Substitutions in a minibinder designed against an Imm45 family immunity protein

The target was an Imm45 family immunity protein from an unclassified Variovorax, possibly a single domain of it.

Target sequence: MEFWKKLNDYSNEYVKCGAVLRVPSVEKNRENWYREDIVDLMVFYAGAAFKDAACGLICISGHKAGRINATFPLESGDGNGNGLRRDWLISNWNRWVYMEGDINDVWIRDPEPVQSMPSVFLEKRD

Starting binder sequence: SDEEAIEAKVMAMLEDAVKEARKSGYFDRFGDPDDSEAEKAQLLQRVMYQYRDKLSPEEEAALKRVLRKLKKNPDALKRVLSLRQ

Predicted starting complex, target first:
Amino acid sequence: MEFWKKLNDYSNEYVKCGAVLRVPSVEKNRENWYREDIVDLMVFYAGAAFKDAACGLICISGHKAGRINATFPLESGDGNGNGLRRDWLISNWNRWVYMEGDINDVWIRDPEPVQSMPSVFLEKRD
Amino acid sequence: SDEEAIEAKVMAMLEDAVKEARKSGYFDRFGDPDDSEAEKAQLLQRVMYQYRDKLSPEEEAALKRVLRKLKKNPDALKRVLSLRQ
Repeated sequence: MEFWKKLNDYSNEYVKCGAVLRVPSVEKNRENWYREDIVDLMVFYAGAAFKDAACGLICISGHKAGRINATFPLESGDGNGNGLRRDWLISNWNRWVYMEGDINDVWIRDPEPVQSMPSVFLEKRD
Repeated sequence: SDEEAIEAKVMAMLEDAVKEARKSGYFDRFGDPDDSEAEKAQLLQRVMYQYRDKLSPEEEAALKRVLRKLKKNPDALKRVLSLRQ
């Protein structure tokens, strides 16, 4: 079950790797956005591949799925690359993610737990 | 005007940041030929913050104005991005 909340209402100090941000990609010209105008960006650990980066955002929806959106400077994280400071992300949204975006329109969910497995994958050893 | 002068300064800073990003291999990892003008402008903003020290509030405001103008002028945007070569 997915639990979306506004990023501004997210209570954790850190946004963990695997968490997903749901972001409008266009300006709102109706009361709501169409599904096609929404992009999902997942927090990923960038430190192994990107020197002097903490985490970044990778697109997981639409035609850009699988492409890295951004990596963030070390000050954005907890020093270990395991997550983004929520307050840094909010205050730097218009600098690092989406210049014209409204932070009040960003939604977040926590990392999704492992789904049910195909039967050929055993859940535990005998 | 004062506004034009700060924008010219910020444009020069942006061009220098693109050259620094090129030298460090940034564009081997970022940038997509299929990016829209808006996505290209956002890439340039990230480059500016990645390769320049802190911007003053006046410089940040000018950067947004410069990037908005580049979004509306594809030839100018293309010329700035050509510094990646």

Every effect reported here rests on a prediction of the complex, so structures and outcomes alike were computed rather than measured.

1. The first mutant combined p.Phe30Gln with p.Tyr49Phe in the binder and was computed to be favorable. Loop residue Phe30 had packed against target Phe50, Ile68, Ala70 and Thr71, whereas glutamine only grazed target Asn69, Ala70 and Thr71. Position 49, in helix 2, lost its hydroxyl but stayed against target Arg95 and Trp96. Binder Arg29 gained a salt bridge to target Asp52 and a hydrogen bond to target Thr71, perhaps because the loop had more room. Both substitutions were retained, making this mutant the incumbent, the design to beat.

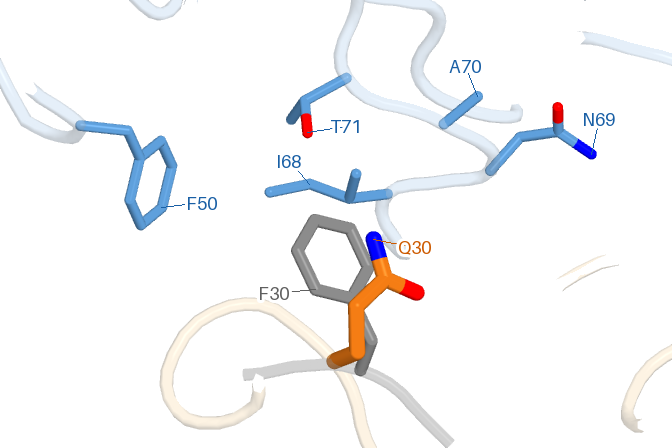
Position 30 in p.Phe30Gln, with the old side chain gray, the new one orange, and target Phe50 and Ile68 to Thr71 blue. In every panel, a dashed line is a polar contact in that particular model; the description keeps to bonds found in a majority of the models.

2. Together, p.Glu3Lys and p.Gln50Ala were computed to be unfavorable. Position 3, in helix 1, had no steady target contact in either form. Alanine at 50, in helix 2, still touched target Trp96, but binder Arg29 lost its bridge to target Asp52, which may explain the setback. The incumbent stood.

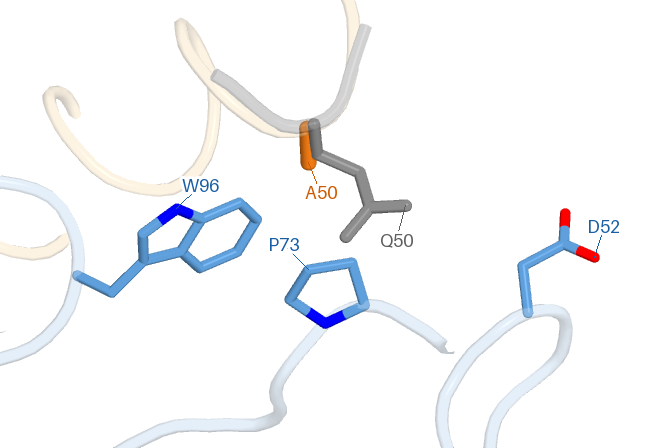
The p.Gln50Ala site with target Asp52, Pro73 and Trp96.

3. A mutant carrying p.Phe49Ile, p.Glu60Gln, p.Leu67Ala and p.Lys71Pro was computed to be strongly unfavorable, with no reliable binding pose. Besides the Phe49 ring, it altered three helix 3 residues: Glu60 and Lys71 had formed salt bridges with target Arg95 and Glu100, respectively, and Leu67 had packed on target Met99. Proline, which lacks a backbone NH, may also have disturbed the helix.

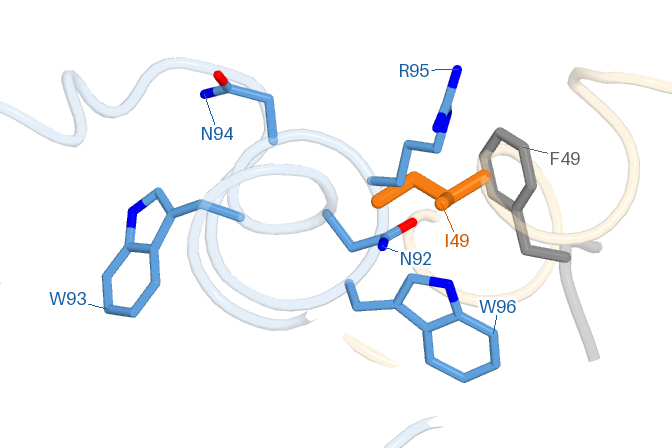
The p.Phe49Ile site, laid onto the earlier pose, with target Asn92 to Trp96.

4. The pair p.Asp32Thr and p.Glu60Lys was also computed to be strongly unfavorable, and the binder could not be placed with confidence. Loop residue Asp32 had paired with target Lys64 and Arg67, and Glu60 with target Arg95. Removing one negative charge and reversing another plausibly left the binder poorly matched to these basic residues.

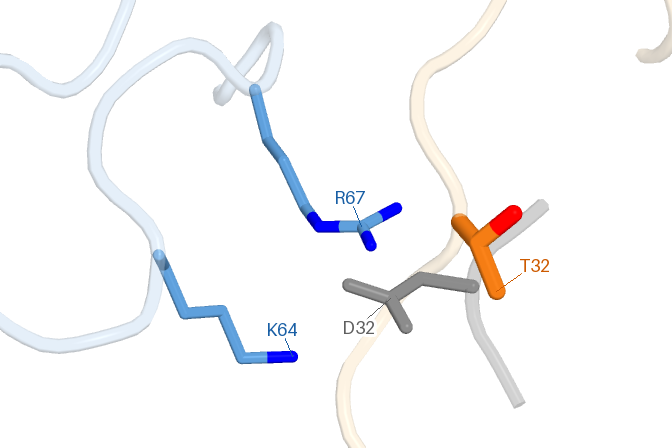
The p.Asp32Thr site, laid onto the earlier pose, with target Lys64 and Arg67.

5. Combining p.Glu3Lys, p.Ser36Thr, p.Glu37Pro and p.Asp53Gly was computed to be favorable. None of these positions touched the target steadily, before or after. Elsewhere, binder Gln30 gained packing on target Ile68 and binder Gln50 a hydrogen bond to the backbone of target Asp52, while binder Asp32 lost its bridge to target Lys64 and its packing on target Arg67. The benefit was presumably indirect: proline suits the start of a helix, where residue 37 lay, and glycine permits tight turns in loops such as the one containing residue 53. All four substitutions passed into the new incumbent.

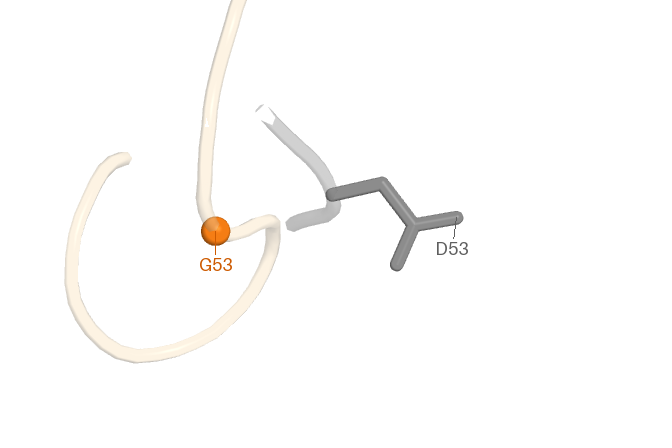
The p.Asp53Gly site, with no target residue near enough to be drawn.

6. With p.Arg29Lys, p.Gln42Trp, p.Gln45Glu and p.Leu67Met, the computed effect was strongly unfavorable and no credible pose emerged. In helix 2, Gln42 had packed on target Val97 to Met99 and hydrogen-bonded to the Met99 backbone, while Gln45 had bonded to the backbone of target Asn94 and Arg95. Tryptophan may have been too bulky, and glutamate cannot donate hydrogen bonds as an amide does. The Arg29 network and the packing of Leu67 were altered too, so no single cause could be assigned.

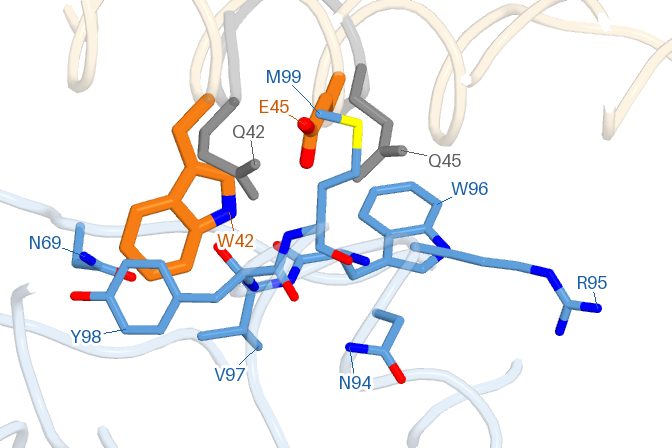
The p.Gln42Trp and p.Gln45Glu sites, laid onto the earlier pose, with target Asn69 and Asn94 to Met99.

7. The double substitution p.Phe49Gln and p.Glu60Leu was computed to be highly unfavorable, leaving the pose uncertain. Both original residues had contacted target Arg95, Phe49 by packing and Glu60 also by charge. Making the ring position polar and the acidic position hydrophobic probably undermined both ways of holding that arginine.

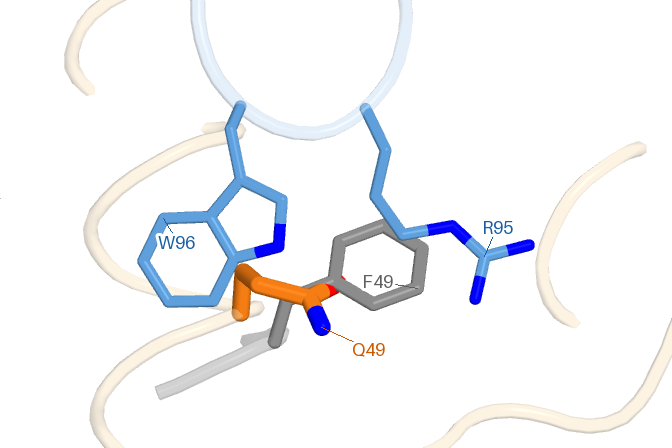
The p.Phe49Gln site with target Arg95 and Trp96.

8. For p.Gln42Gly with p.Leu67Tyr, the computed outcome was strongly unfavorable. Glycine, which has no side chain and tends to destabilize helices, kept none of the contacts of Gln42 with target Val97 to Met99. Tyr67 reached target Glu100 as well as Met99, but the pose shifted and binder Arg29 lost its bonds to target Asp52 and Thr71. The larger ring apparently could not make up for the missing glutamine.

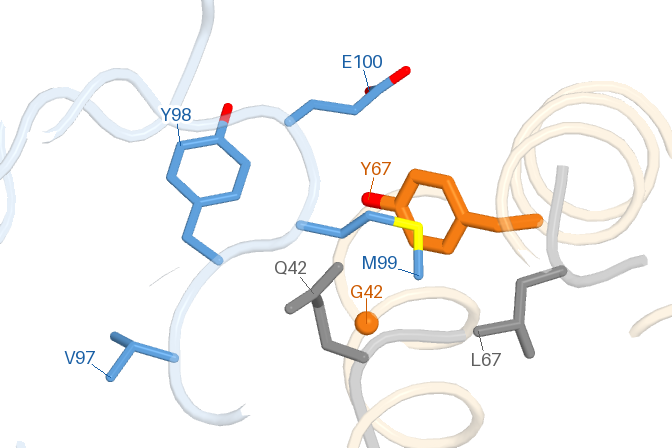
The p.Gln42Gly and p.Leu67Tyr sites with target Val97 to Glu100.

9. The set p.Arg46Tyr, p.Phe49Trp, p.Glu60Asp and p.Arg68Asn was computed to be markedly unfavorable and gave no dependable pose. Arg46, in helix 2, had hydrogen-bonded to the backbone of target Asn69, Trp96 and Val97, an arrangement that the single hydroxyl of tyrosine was unlikely to reproduce. The mutant also enlarged the ring at 49, shortened the acid facing target Arg95 and removed the helix 3 arginine paired with target Glu100.

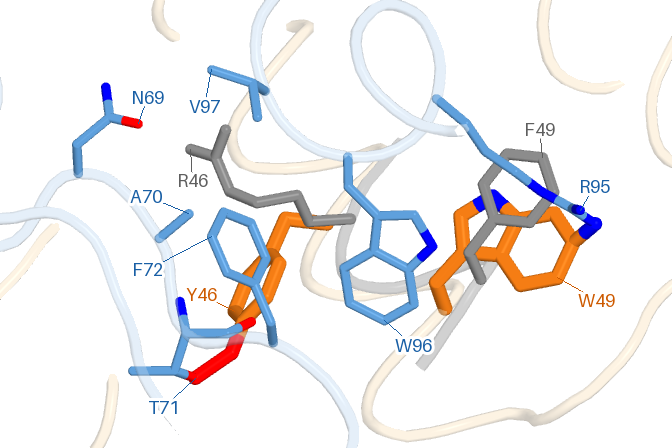
The p.Arg46Tyr and p.Phe49Trp sites with target Asn69 to Phe72 and Arg95 to Val97.

10. Introducing p.Asp32Gln, p.Gln45Leu, p.Arg46Tyr and p.Phe49Ala was computed to be strongly unfavorable, again without a trustworthy pose. Helix 2 gave up the amide and guanidinium groups that had bonded to the target backbone, along with the ring that had covered target Arg95 and Trp96. The loop also lost the charge that had paired with target Arg67. Any of these losses could have contributed.

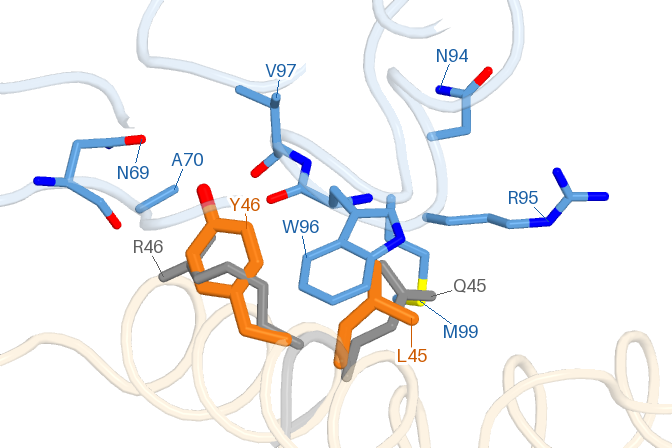
The p.Arg46Tyr and p.Gln45Leu sites, laid onto the earlier pose, with target Asn69, Ala70, Asn94 to Val97 and Met99.

11. The mutant bearing p.Tyr26Leu and p.Tyr51Glu was computed to be very unfavorable. The tyrosines, in the loop and helix 2, had only brushed target Thr71 and Asp52, respectively. Leu26 packed on target Phe50, while Glu51 had no steady contact. New hydrogen bonds formed from binder Gly31 and Gln50, but binder Arg29 lost its bonds to target Asp52 and Thr71. The tyrosines may have supported the loop, and Glu51 may have been repelled by target Asp52.

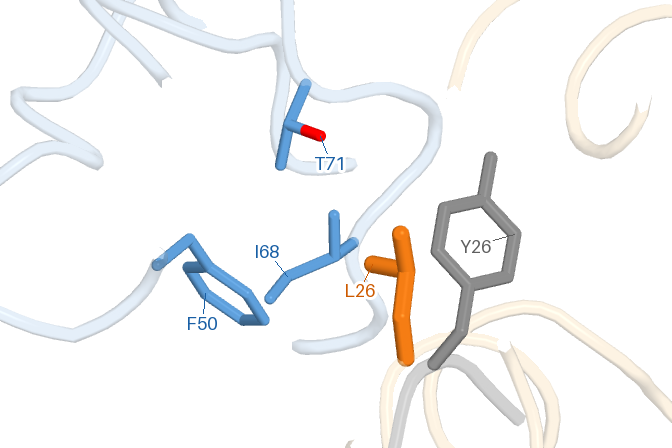
The p.Tyr26Leu site, with the old binder laid onto the new pose, beside target Phe50, Ile68 and Thr71.

12. Taken together, p.Arg29Lys, p.Arg46Tyr, p.Gln50Leu and p.Leu67Glu were computed to be strongly unfavorable, and no convincing complex was predicted. Both arginines had made several polar contacts, which lysine and tyrosine would struggle to match. Leucine could not supply the hydrogen bond from Gln50 to target Asp52, and glutamate put a charge where Leu67 had met the hydrophobic target Met99.

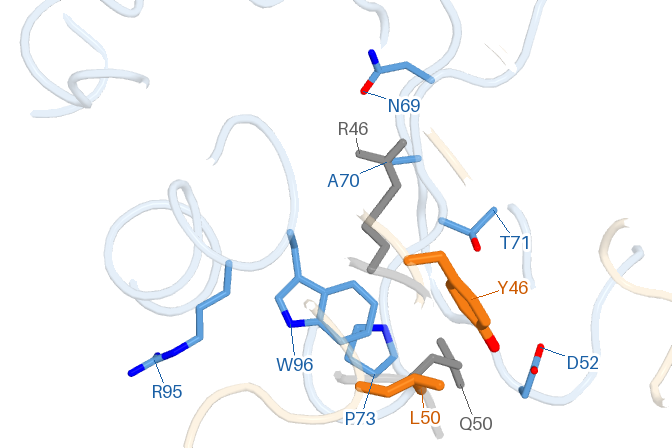
The p.Arg46Tyr and p.Gln50Leu sites, laid onto the earlier pose, with target Asp52, Asn69 to Thr71, Pro73, Arg95 and Trp96.

13. A strongly unfavorable effect was computed for p.Gln30Leu, p.Ala41Val, p.Gln45Lys and p.Gln50Ala. Leu30 packed on target Phe50 and Ile68 instead of Ile68 and Ala70, and Val41, in helix 2, newly grazed target Met99. Lys45 kept the backbone bond to target Asn94 but not that to Arg95, while Ala50 lost the bond to target Asp52. Binder Arg29 also released target Asp52 and Thr71, suggesting that the new hydrophobic contacts were a poor exchange for the polar ones.

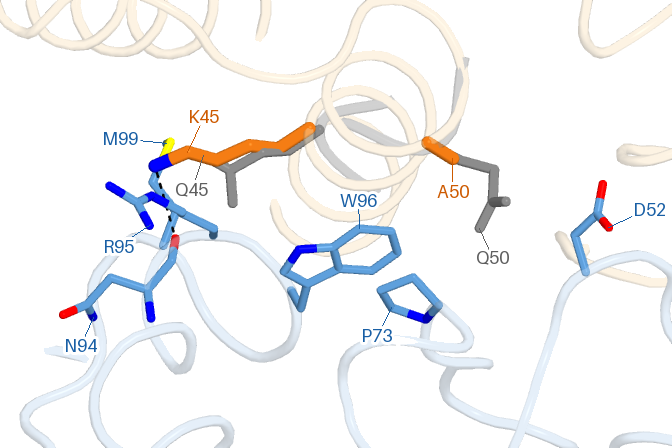
The p.Gln45Lys and p.Gln50Ala sites with target Asp52, Pro73, Asn94 to Trp96 and Met99.

14. Pairing p.Gln30Leu with p.Gln45Phe was likewise computed to be strongly unfavorable. Leu30 preserved the packing on target Ile68 and Ala70. Phe45 lay against target Asn94, Arg95 and Met99, but its ring could not replace the hydrogen bonds of glutamine. Binder Thr36 and Ala38 gained contacts with target Glu27 and Val26, yet binder Arg29 and Gln50 both lost their bonds to target Asp52. Packing again seemed unable to compensate.

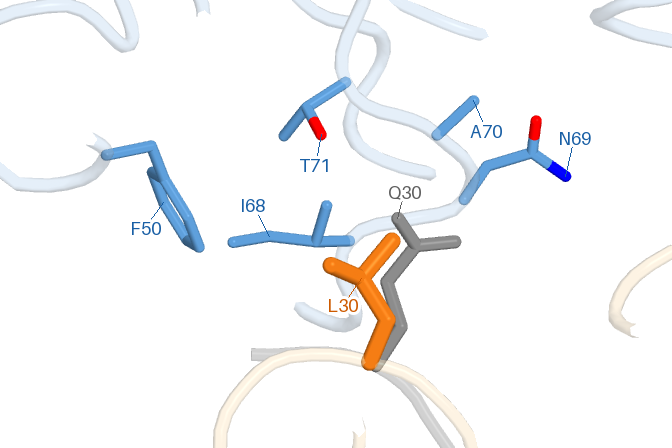
The p.Gln30Leu site with target Phe50 and Ile68 to Thr71.

15. The combination of p.Arg46Trp and p.Phe49Gln was computed to be highly unfavorable, with the binder's position unresolved. Both original residues had packed on target Trp96. A rigid indole probably could not reach the several backbone groups held by Arg46, and glutamine offered less flat surface than Phe49.

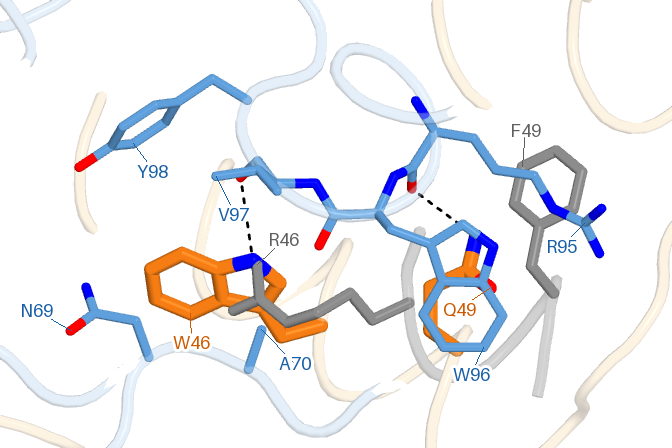
The p.Arg46Trp and p.Phe49Gln sites with target Asn69, Ala70 and Arg95 to Tyr98.

16. The substitutions p.Phe49Ile and p.Tyr51Phe were computed to be strongly unfavorable. Ile49 still packed on target Arg95 and Trp96, while Phe51 lost the faint contact with target Asp52. Binder Arg29 lost its bonds to target Asp52 and Thr71, and binder Gln30 left target Ile68. A branched side chain may have fitted less well than a ring, but the local contacts did not explain so large an effect.

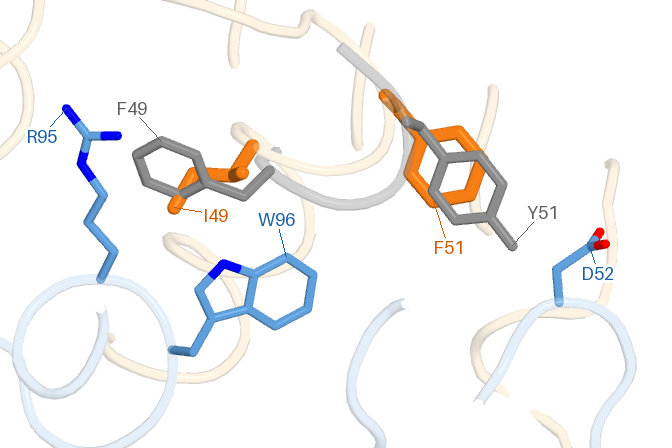
The p.Phe49Ile and p.Tyr51Phe sites with target Asp52, Arg95 and Trp96.

17. For p.Glu39Asp with p.Glu60Gln, the computed result was strongly unfavorable. The shorter Asp39, in helix 2, kept the salt bridge to target Lys64. Gln60 made only a hydrogen bond to target Arg95, where glutamate had packed and formed a salt bridge, and binder Gln50 lost its bond to target Asp52. The missing charge was a plausible cause, although it was not tested alone.

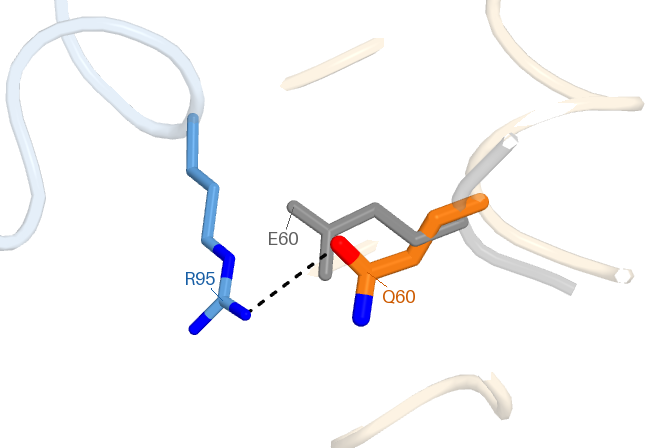
The p.Glu60Gln site with target Arg95.

The best design overall was mutant 5, which carried p.Glu3Lys, p.Phe30Gln, p.Ser36Thr, p.Glu37Pro, p.Tyr49Phe and p.Asp53Gly. It was computed to be much more favorable than the starting binder, and its interface was predicted with confidence.

Final binder sequence: SDKEAIEAKVMAMLEDAVKEARKSGYFDRQGDPDDTPAEKAQLLQRVMFQYRGKLSPEEEAALKRVLRKLKKNPDALKRVLSLRQ

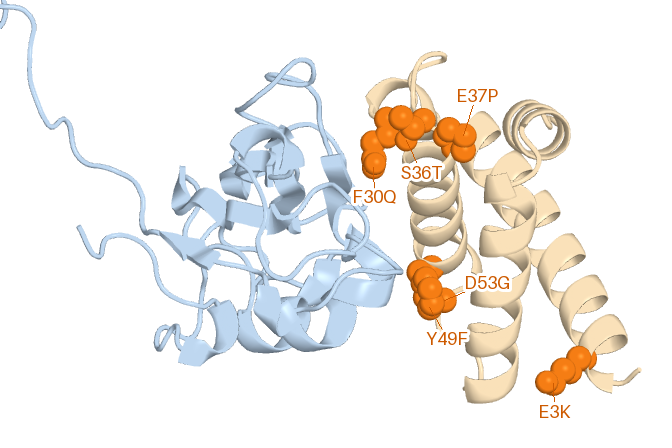
The final complex, with the target pale blue, the binder pale orange and the side chains that differ from the start as orange spheres.

Because substitutions always came in groups, the preferences of individual positions remained inferences. In helix 2, the predictions favored hydrogen-bond donors facing the target backbone: Gln42 at target Met99, Gln45 at target Asn94 and Arg95, Arg46 at target Asn69, Trp96 and Val97, and Gln50 at target Asp52. They also favored Phe49 against target Arg95 and Trp96, and Leu67, in helix 3, against target Met99.

Around this core, the predictions favored complementary charges. Binder Glu60 met target Arg95, binder Asp32 met target Arg67, and binder Asp35 and Glu39 met target Lys64, while binder Arg68 and Lys71 paired with target Glu100 and Glu27, respectively. In the loop, the preferred arrangement had Gln30 beside an Arg29 that held target Asp52 and Thr71. The predictions argued against aromatic residues at 46, loss of the glutamate at 60, trading the helix 2 glutamines for bulk or packing, and changes that loosened the hold of Arg29, even from a distance.